# Designing a minibinder against a MarR family transcriptional regulator

The target was a MarR family transcriptional regulator from the Rhizobium/Agrobacterium group.

Target sequence: MQTYFDAKLKAEGLTMARARALHFLVQPRTWTQAELADELDIERPSAVRLIDGMEAAGLVKRVPVPWDRRANHLELTNQAKPLLEIIDQLAQAGQTVLLEGIDDHDLEITLTVLSKIAKNAASNTGGLT

Starting binder: GAREAVVEFAAEALENGPDRRSRRQALLILVGFLLIEDLLAEAERAESEEERERLREVARPIYEPVEWFFFAGPARVQRAFEALERRL

Structure prediction before any mutation:
Amino acid sequence: MQTYFDAKLKAEGLTMARARALHFLVQPRTWTQAELADELDIERPSAVRLIDGMEAAGLVKRVPVPWDRRANHLELTNQAKPLLEIIDQLAQAGQTVLLEGIDDHDLEITLTVLSKIAKNAASNTGGLT
Amino acid sequence: GAREAVVEFAAEALENGPDRRSRRQALLILVGFLLIEDLLAEAERAESEEERERLREVARPIYEPVEWFFFAGPARVQRAFEALERRL
Repeated sequence: MQTYFDAKLKAEGLTMARARALHFLVQPRTWTQAELADELDIERPSAVRLIDGMEAAGLVKRVPVPWDRRANHLELTNQAKPLLEIIDQLAQAGQTVLLEGIDDHDLEITLTVLSKIAKNAASNTGGLT
Repeated sequence: GAREAVVEFAAEALENGPDRRSRRQALLILVGFLLIEDLLAEAERAESEEERERLREVARPIYEPVEWFFFAGPARVQRAFEALERRL
């Protein structure tokens, strides 16, 4: 799969897999390899290879859990910060392109209406009634 | 299915998103998916290859900027968009 976003990431030395991992790892919580593999929906060996590559690139490190020597958590390094900024800038650019010329008021109404529609659809998908 | 995955993600993110940017991203994921899917479904019903390609050419510019957001969603949303991409 080759997309414009993949090409932009590749120019910065990133794959889509690494970009997704960085996105989750920056969240204010702890992550094990198993938890990250589950969130990325990849097999455990694939997650190990991804994390090994990111660790070798200096983007992430494995940190022992103080109360369980067998457990390691994943933490981003300072070297990940410039890449996170690039990912953020790409996301902002995409949003700007798609929302150009749309009044903020109309956008807020649309968000409210679509949120209600999505909520109604999710409730009925659950088989109620 | 792919549509359900996107709708479920969008519903949760629009309701519980931490800020305006996150909610706008969820909106764009939902709208982008539905527009592209509709254009591709219309292309599959088209009578000529010229008409099919014209419809795909309309869909591709929508897909490209939306792609920048769906990687931030769960894997099921990314797989839904990858399935659309294979049809483009």

All structures and binding outcomes described here were predicted by computer rather than measured.

## The hydrophobic surface around target Phe5

The first variant, p.Leu14Ile with p.Phe71Tyr, was predicted to improve binding and became the incumbent, the design on which further changes were made. Binder Ile14 kept target Leu114 and traded Ser115 for Leu111, plausibly a better hydrophobic match. Binder Tyr71 held target Arg20 but, in this model, left Phe5, Met16 and Ile87. Neither change could be credited alone.

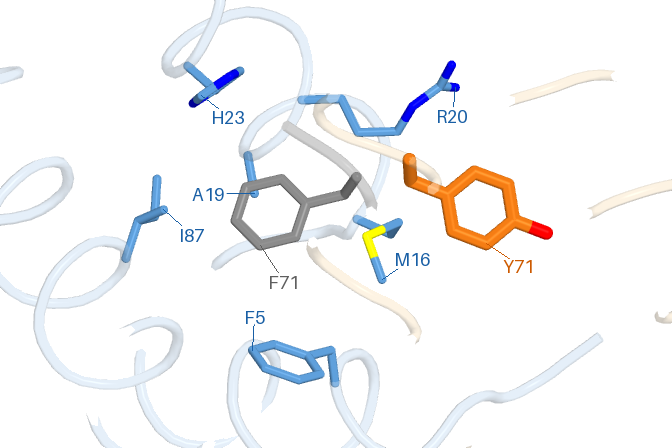
The p.Phe71Tyr change, old side chain gray and new orange, with target Phe5, Met16, Arg20 and Ile87 in blue. Dashes in these pictures mark polar contacts in a single prediction; only those that persist from model to model count as bonds in the text.

With p.Trp68Thr and p.Gln78His, the modelled interface improved, and both were kept. The tryptophan had spread across target residues including Phe5, Met16 and His23. The smaller threonine retained Phe5 and hydrogen-bonded to the backbone of target Leu90, perhaps freeing room for neighbours. Binder His78 rested against target Arg20, where glutamine had made a hydrogen bond.

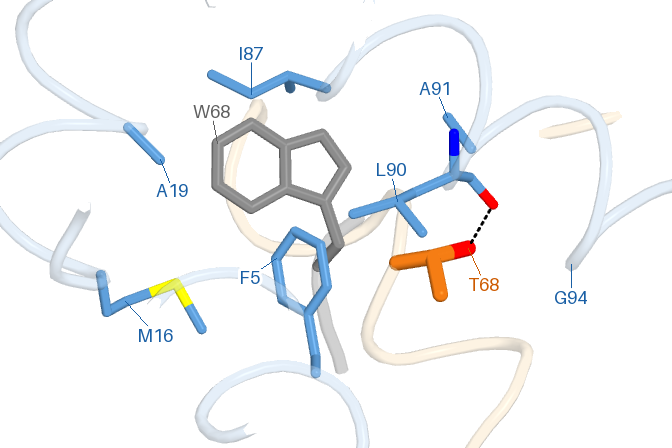
The p.Trp68Thr change beside target Phe5, Met16 and Leu90.

## The target's helices from Asp88 to Lys119

On its own, p.Arg23Phe was predicted to weaken binding greatly and was dropped. The arginine had formed a salt bridge with target Glu108 and lain against Leu111, which phenylalanine only grazed. A rigid, neutral ring probably suited this acidic neighbourhood less than a flexible, positive chain.

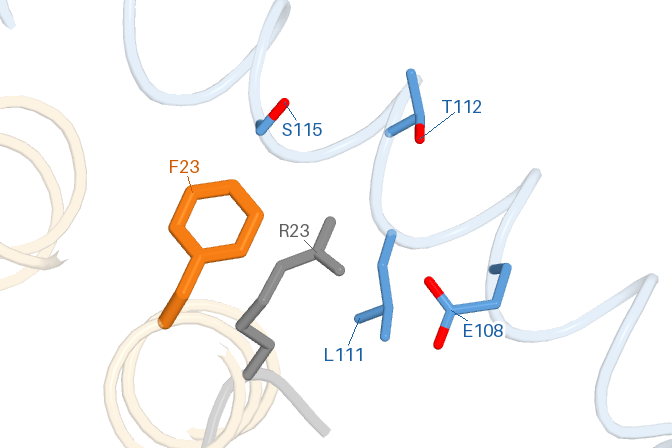
The p.Arg23Phe change near target Glu108, Leu111 and Ser115.

Combining p.Arg21His, p.Thr68Asn, p.Phe69Ser and p.Ala72Gln was expected to hurt badly, so the incumbent stood. Binder His21 lacked arginine's salt bridge to target Asp88, and Asn68 lost the hydrogen bond to target Leu90. Binder Ser69 gave up the ring's packing against target Gly94, Gln95 and Leu98, while Gln72 preserved alanine's contacts. Any of the losses could have mattered.

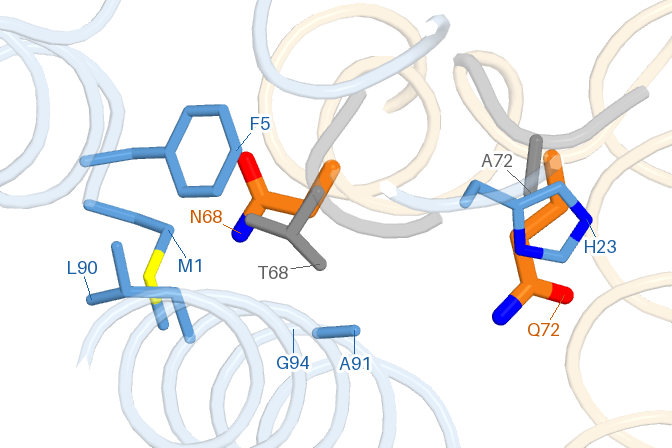
The p.Thr68Asn and p.Ala72Gln changes with target Phe5, His23, Leu90 and Gly94.

## Target Arg20 and the acidic edges

Together, p.Glu15Arg, p.Ala75Ser and p.His78Phe were predicted to strengthen binding and were carried forward. Where alanine had touched target Asp41, binder Ser75 hydrogen-bonded to target Arg20 and the backbones of Glu39 and Leu40. Binder Phe78 added hydrophobic contact with target Met16. These gains may have outweighed the salt bridge lost between binder position 15 and target Lys119.

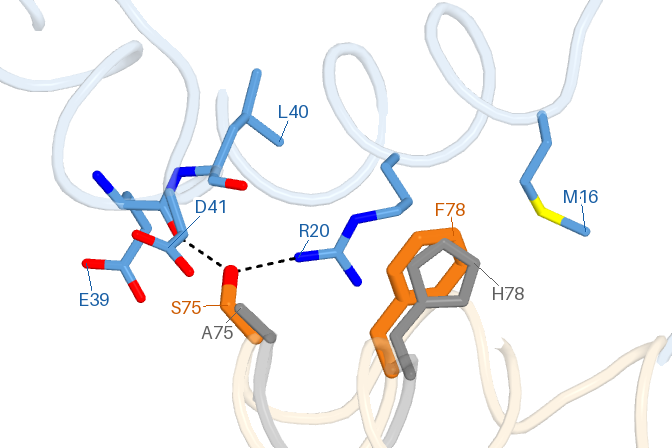
The p.Ala75Ser and p.His78Phe changes with target Met16, Arg20, Glu39 and Leu40.

The set p.Arg15Asn, p.Arg21Trp, p.Gln25Leu and p.Pro74Lys was predicted to impair binding and was discarded. Binder Asn15 gained a hydrogen bond to target Ser115, and Lys74 a salt bridge to target Glu39. However, binder Trp21 and Leu25 gave up polar bonds to target Asp88 and Gln95 respectively, possibly the greater cost.

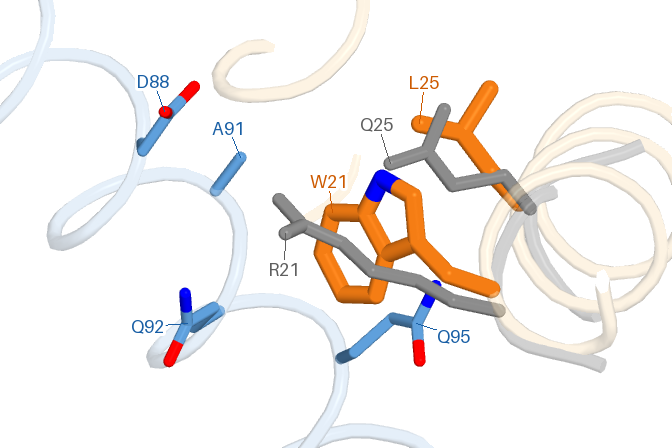
The p.Arg21Trp and p.Gln25Leu changes facing target Asp88, Gln92 and Gln95.

After p.Arg23Tyr and p.Arg79Val, the modelled interface deteriorated sharply, and neither was kept. The tyrosine hydrogen-bonded to target Ser115 and the Leu111 backbone, while the valine found no lasting partner. Salt bridges to target Glu108 and Asp41 disappeared, suggesting that neutral contacts were poor substitutes for positive charge here.

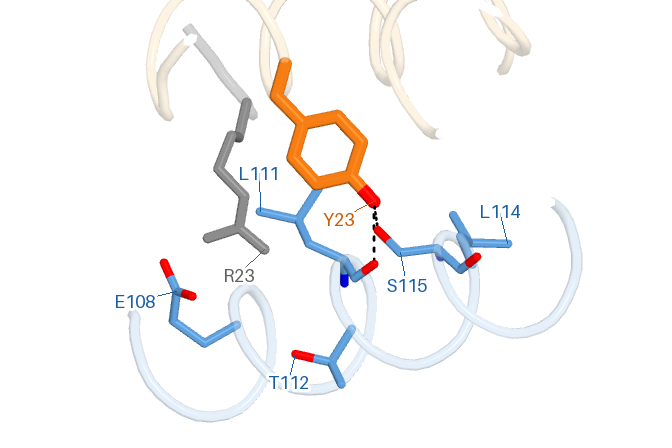
The p.Arg23Tyr change near target Glu108, Leu111 and Ser115.

## The face spanning target Thr3, Phe5 and Leu98

Pairing p.Val66Ala with p.Glu67Tyr was predicted to weaken binding severely, leaving the incumbent in place. Binder position 66 still only brushed target Leu98. The tyrosine exchanged glutamate's hydrogen bond to target Thr3 for one to Asp6 and removed a potential charge repulsion. These contacts did not readily explain so large a decline.

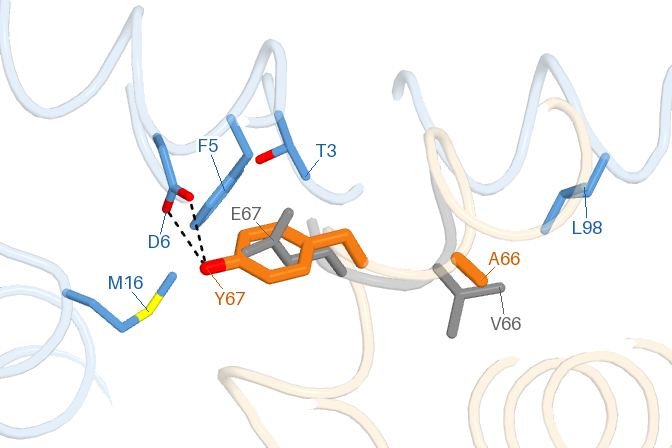
The p.Glu67Tyr and p.Val66Ala changes with target Thr3, Phe5, Asp6 and Leu98.

A variant carrying p.Arg20Tyr, p.Pro65Gln, p.Tyr71Leu and p.Arg79His was expected to hurt and was set aside. In the incumbent, binder Tyr71 had settled into a broad hydrophobic patch, and leucine no longer reached target Ala19, His23 or Ile87. Binder Gln65 lost target Gly94, and salt bridges to target Asp41, Asp104 and Glu108 broke. New contacts from binder Tyr20 apparently did not compensate.

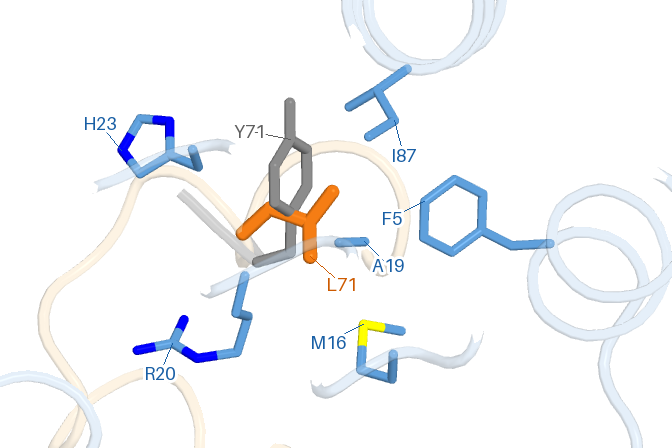
The p.Tyr71Leu change among target Phe5, Ala19, His23 and Ile87.

The changes p.Leu28Ile and p.Glu67Asp were predicted to impair binding markedly and were rejected. Binder Ile28 kept leucine's partners. The shorter Asp67 still bonded to target Thr3 but lost Met16, and binder Pro65 slipped off target Gly94 and Val97. Exact reach and shape may have mattered, though the responsible change remained unclear.

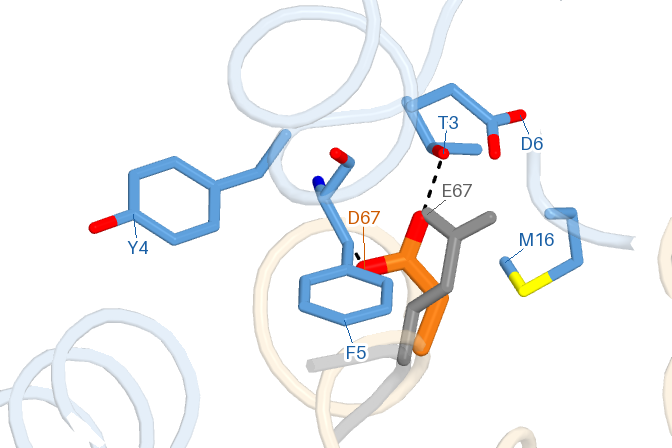
The p.Glu67Asp change beside target Thr3, Phe5 and Met16.

With p.Arg21Lys, p.Leu27Ile, p.Val66Ser and p.Tyr71Phe, the modelled interface deteriorated greatly, and the incumbent remained. Binder Lys21 kept the salt bridge to target Asp88 but lost the bond to its backbone and the contact with target Gln92. Binder Phe71 lost target His23, and Ile27 shifted from target Thr110 to Leu114. Several small losses may have added up.

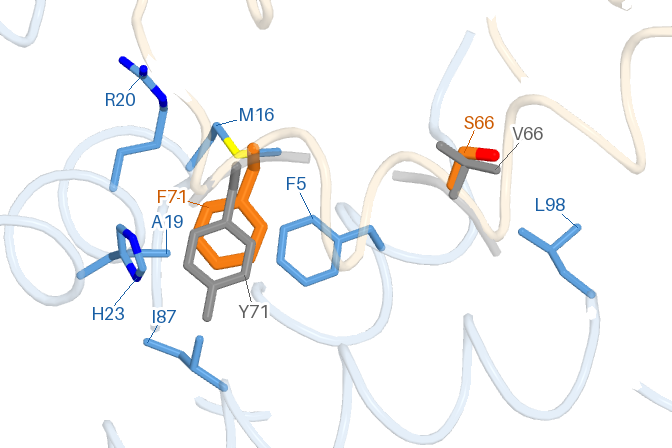
The p.Tyr71Phe and p.Val66Ser changes with target Met16, His23, Ile87 and Leu98.

## The binder's turn over target Arg20 and His23

The single change p.Ala72Ser was expected to help and was adopted. The serine still lay against target His23, although alanine's backbone hydrogen bond was gone. Nearby, binder Phe69 gained target Ala91, and Phe70 gained target Met16 and Arg20. The benefit may therefore have come from neighbours resettling.

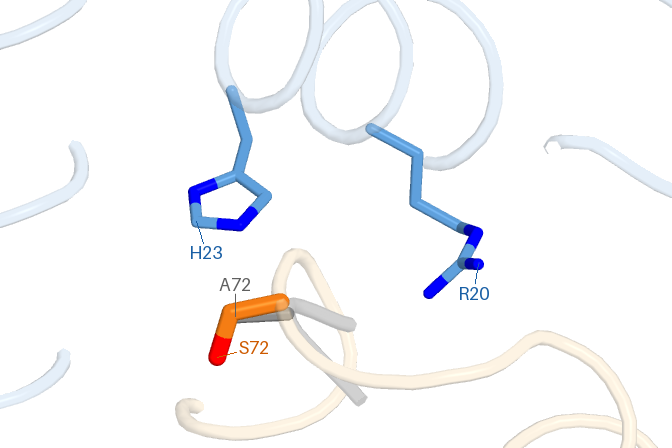
The p.Ala72Ser change beside target Arg20 and His23.

Introducing p.Ser72Leu and p.Pro74Trp was predicted to weaken binding, so neither stayed. The added bulk found no new partners: leucine touched target His23, and tryptophan, like proline, hardly reached target Arg20. Binder Arg23 lost its distant salt bridge to target Glu108, hinting at a shifted fit.

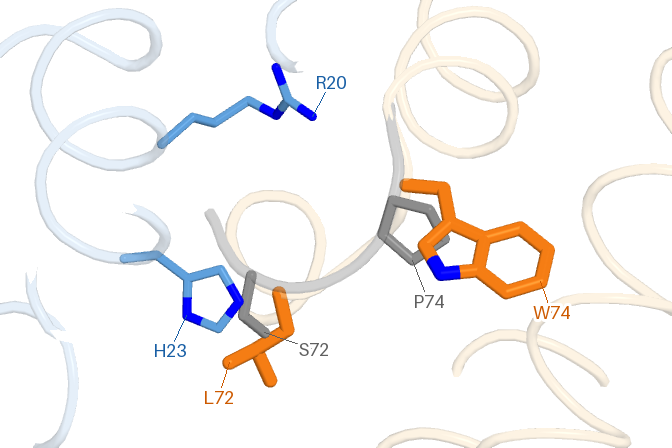
The p.Ser72Leu and p.Pro74Trp changes beside target Arg20 and His23.

Under p.Pro65Met, p.Val66Ile and p.Gly73Tyr, the modelled interface deteriorated, and the variant was dropped. Binder Ile66 sat more firmly on target Leu98, and Tyr73 merely kept glycine's backbone bond to target Arg20. Binder Met65 and Phe69 both lost target Gly94, a surface that compact proline perhaps fitted better.

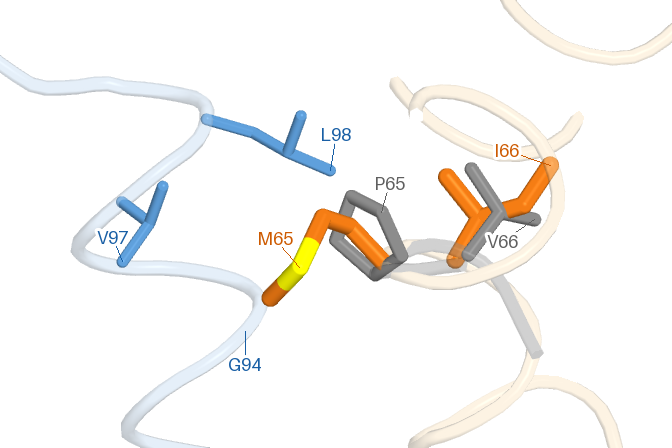
The p.Pro65Met and p.Val66Ile changes against target Gly94, Val97 and Leu98.

## Charges around the rim

Alone, p.Arg21Gln was predicted to impair binding and was not retained. The arginine had engaged both the side chain and backbone of target Asp88 while lying along Gln92. The shorter, neutral glutamine scarcely met either residue, suggesting a need for arginine's reach and charged, hydrogen-bonding tip.

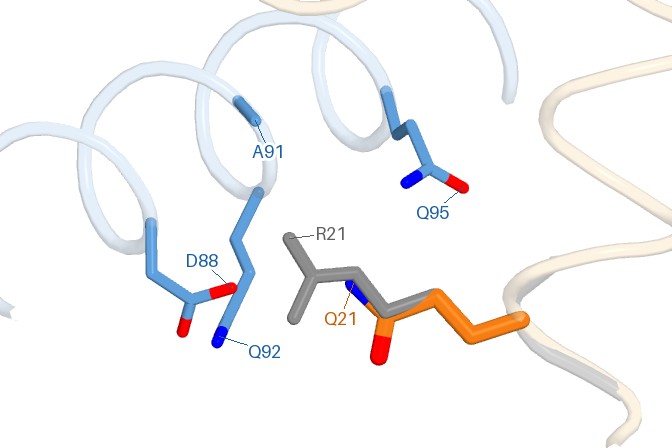
The p.Arg21Gln change facing target Asp88, Gln92 and Gln95.

The pair p.Arg23Lys and p.Glu85Lys was predicted to strengthen binding and entered the incumbent. Binder Lys23 stayed positive and kept target Leu111, though without the salt bridge to Glu108. Binder Lys85 turned a likely repulsion with target Asp6 into a salt bridge, a plausible source of the gain that was never tested separately.

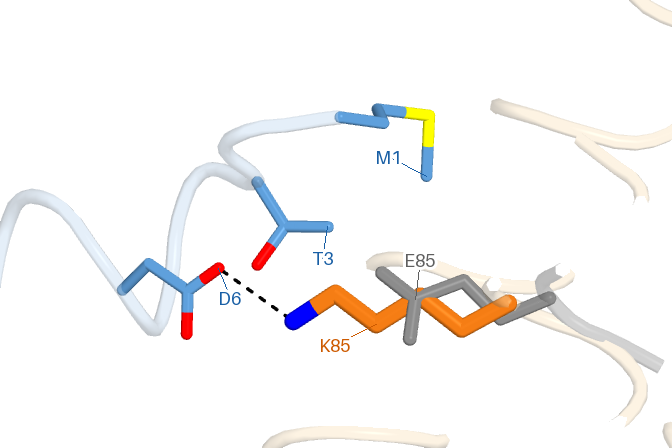
The p.Glu85Lys change near target Met1, Thr3 and Asp6.

With p.Arg24Glu, p.Phe70Leu, p.Gly73Val and p.Arg79Lys, the modelled interface improved, and all were kept. Binder Glu24 gave up salt bridges to target Asp104 and Glu108 but hydrogen-bonded to Gln95 and touched Leu99. The binder's Arg20 now paired with target Asp104, perhaps offsetting the new negative charge nearby. Binder Leu70 added a backbone bond to target Arg20, while Val73 and Lys79 preserved existing contacts.

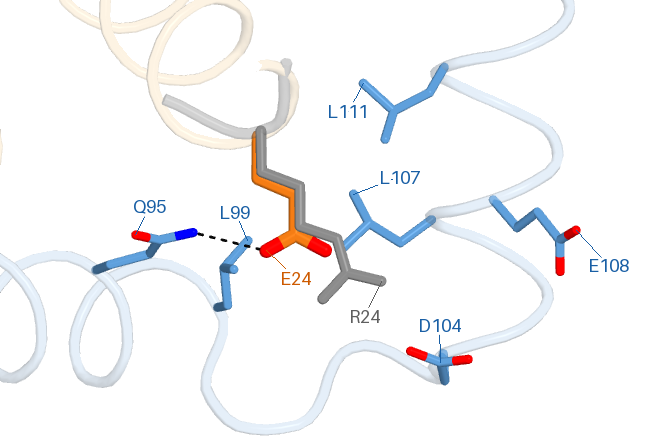
The p.Arg24Glu change among target Gln95, Leu99, Asp104 and Glu108.

## The whole interface

That variant was the best overall, with a confidently modelled interface and far better predicted binding than the start.

Final binder: GAREAVVEFAAEAIRNGPDRRSKEQALLILVGFLLIEDLLAEAERAESEEERERLREVARPIYEPVETFLYSVPSRVFKAFEALKRRL

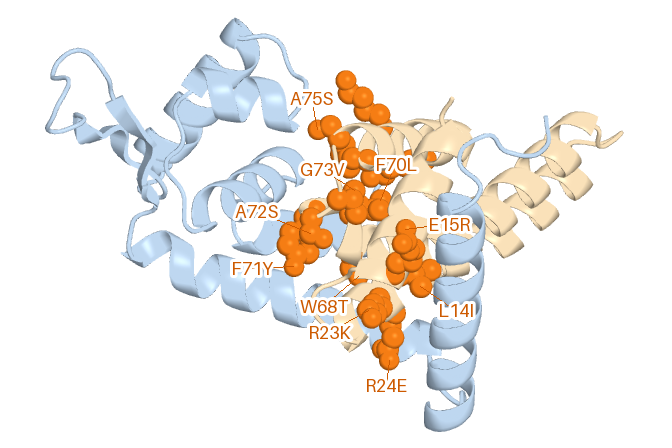
The final complex, target pale blue and binder pale orange, with side chains that differ from the start as orange spheres.

The predictions favored a closely fitted hydrophobic centre. Binder Ile14 and Leu27 covered the helix bearing target Leu111 and Leu114, while binder Leu28, Pro65 and Phe69 gathered around target Leu98. Aromatic rings at binder positions 71 and 78 met the helix running from target Met16 to His23. Small hydroxyl side chains were favored at binder positions 68, 72 and 75, although only Ser72 was tested alone.

At the rim, the models favored arginine at binder position 21 for target Asp88, glutamate at 67 for target Thr3, and a flexible positive residue at 23. Positive residues at binder positions 20, 79 and 85 matched target Asp104, Asp41 and Asp6 respectively.

The predictions argued most directly against replacing binder Arg21 or placing an aromatic ring at 23. On the weaker evidence of combined changes, they also disfavored replacing binder Pro65 or Glu67, removing the rings at 69 and 71, and adding bulk at 72 and 74.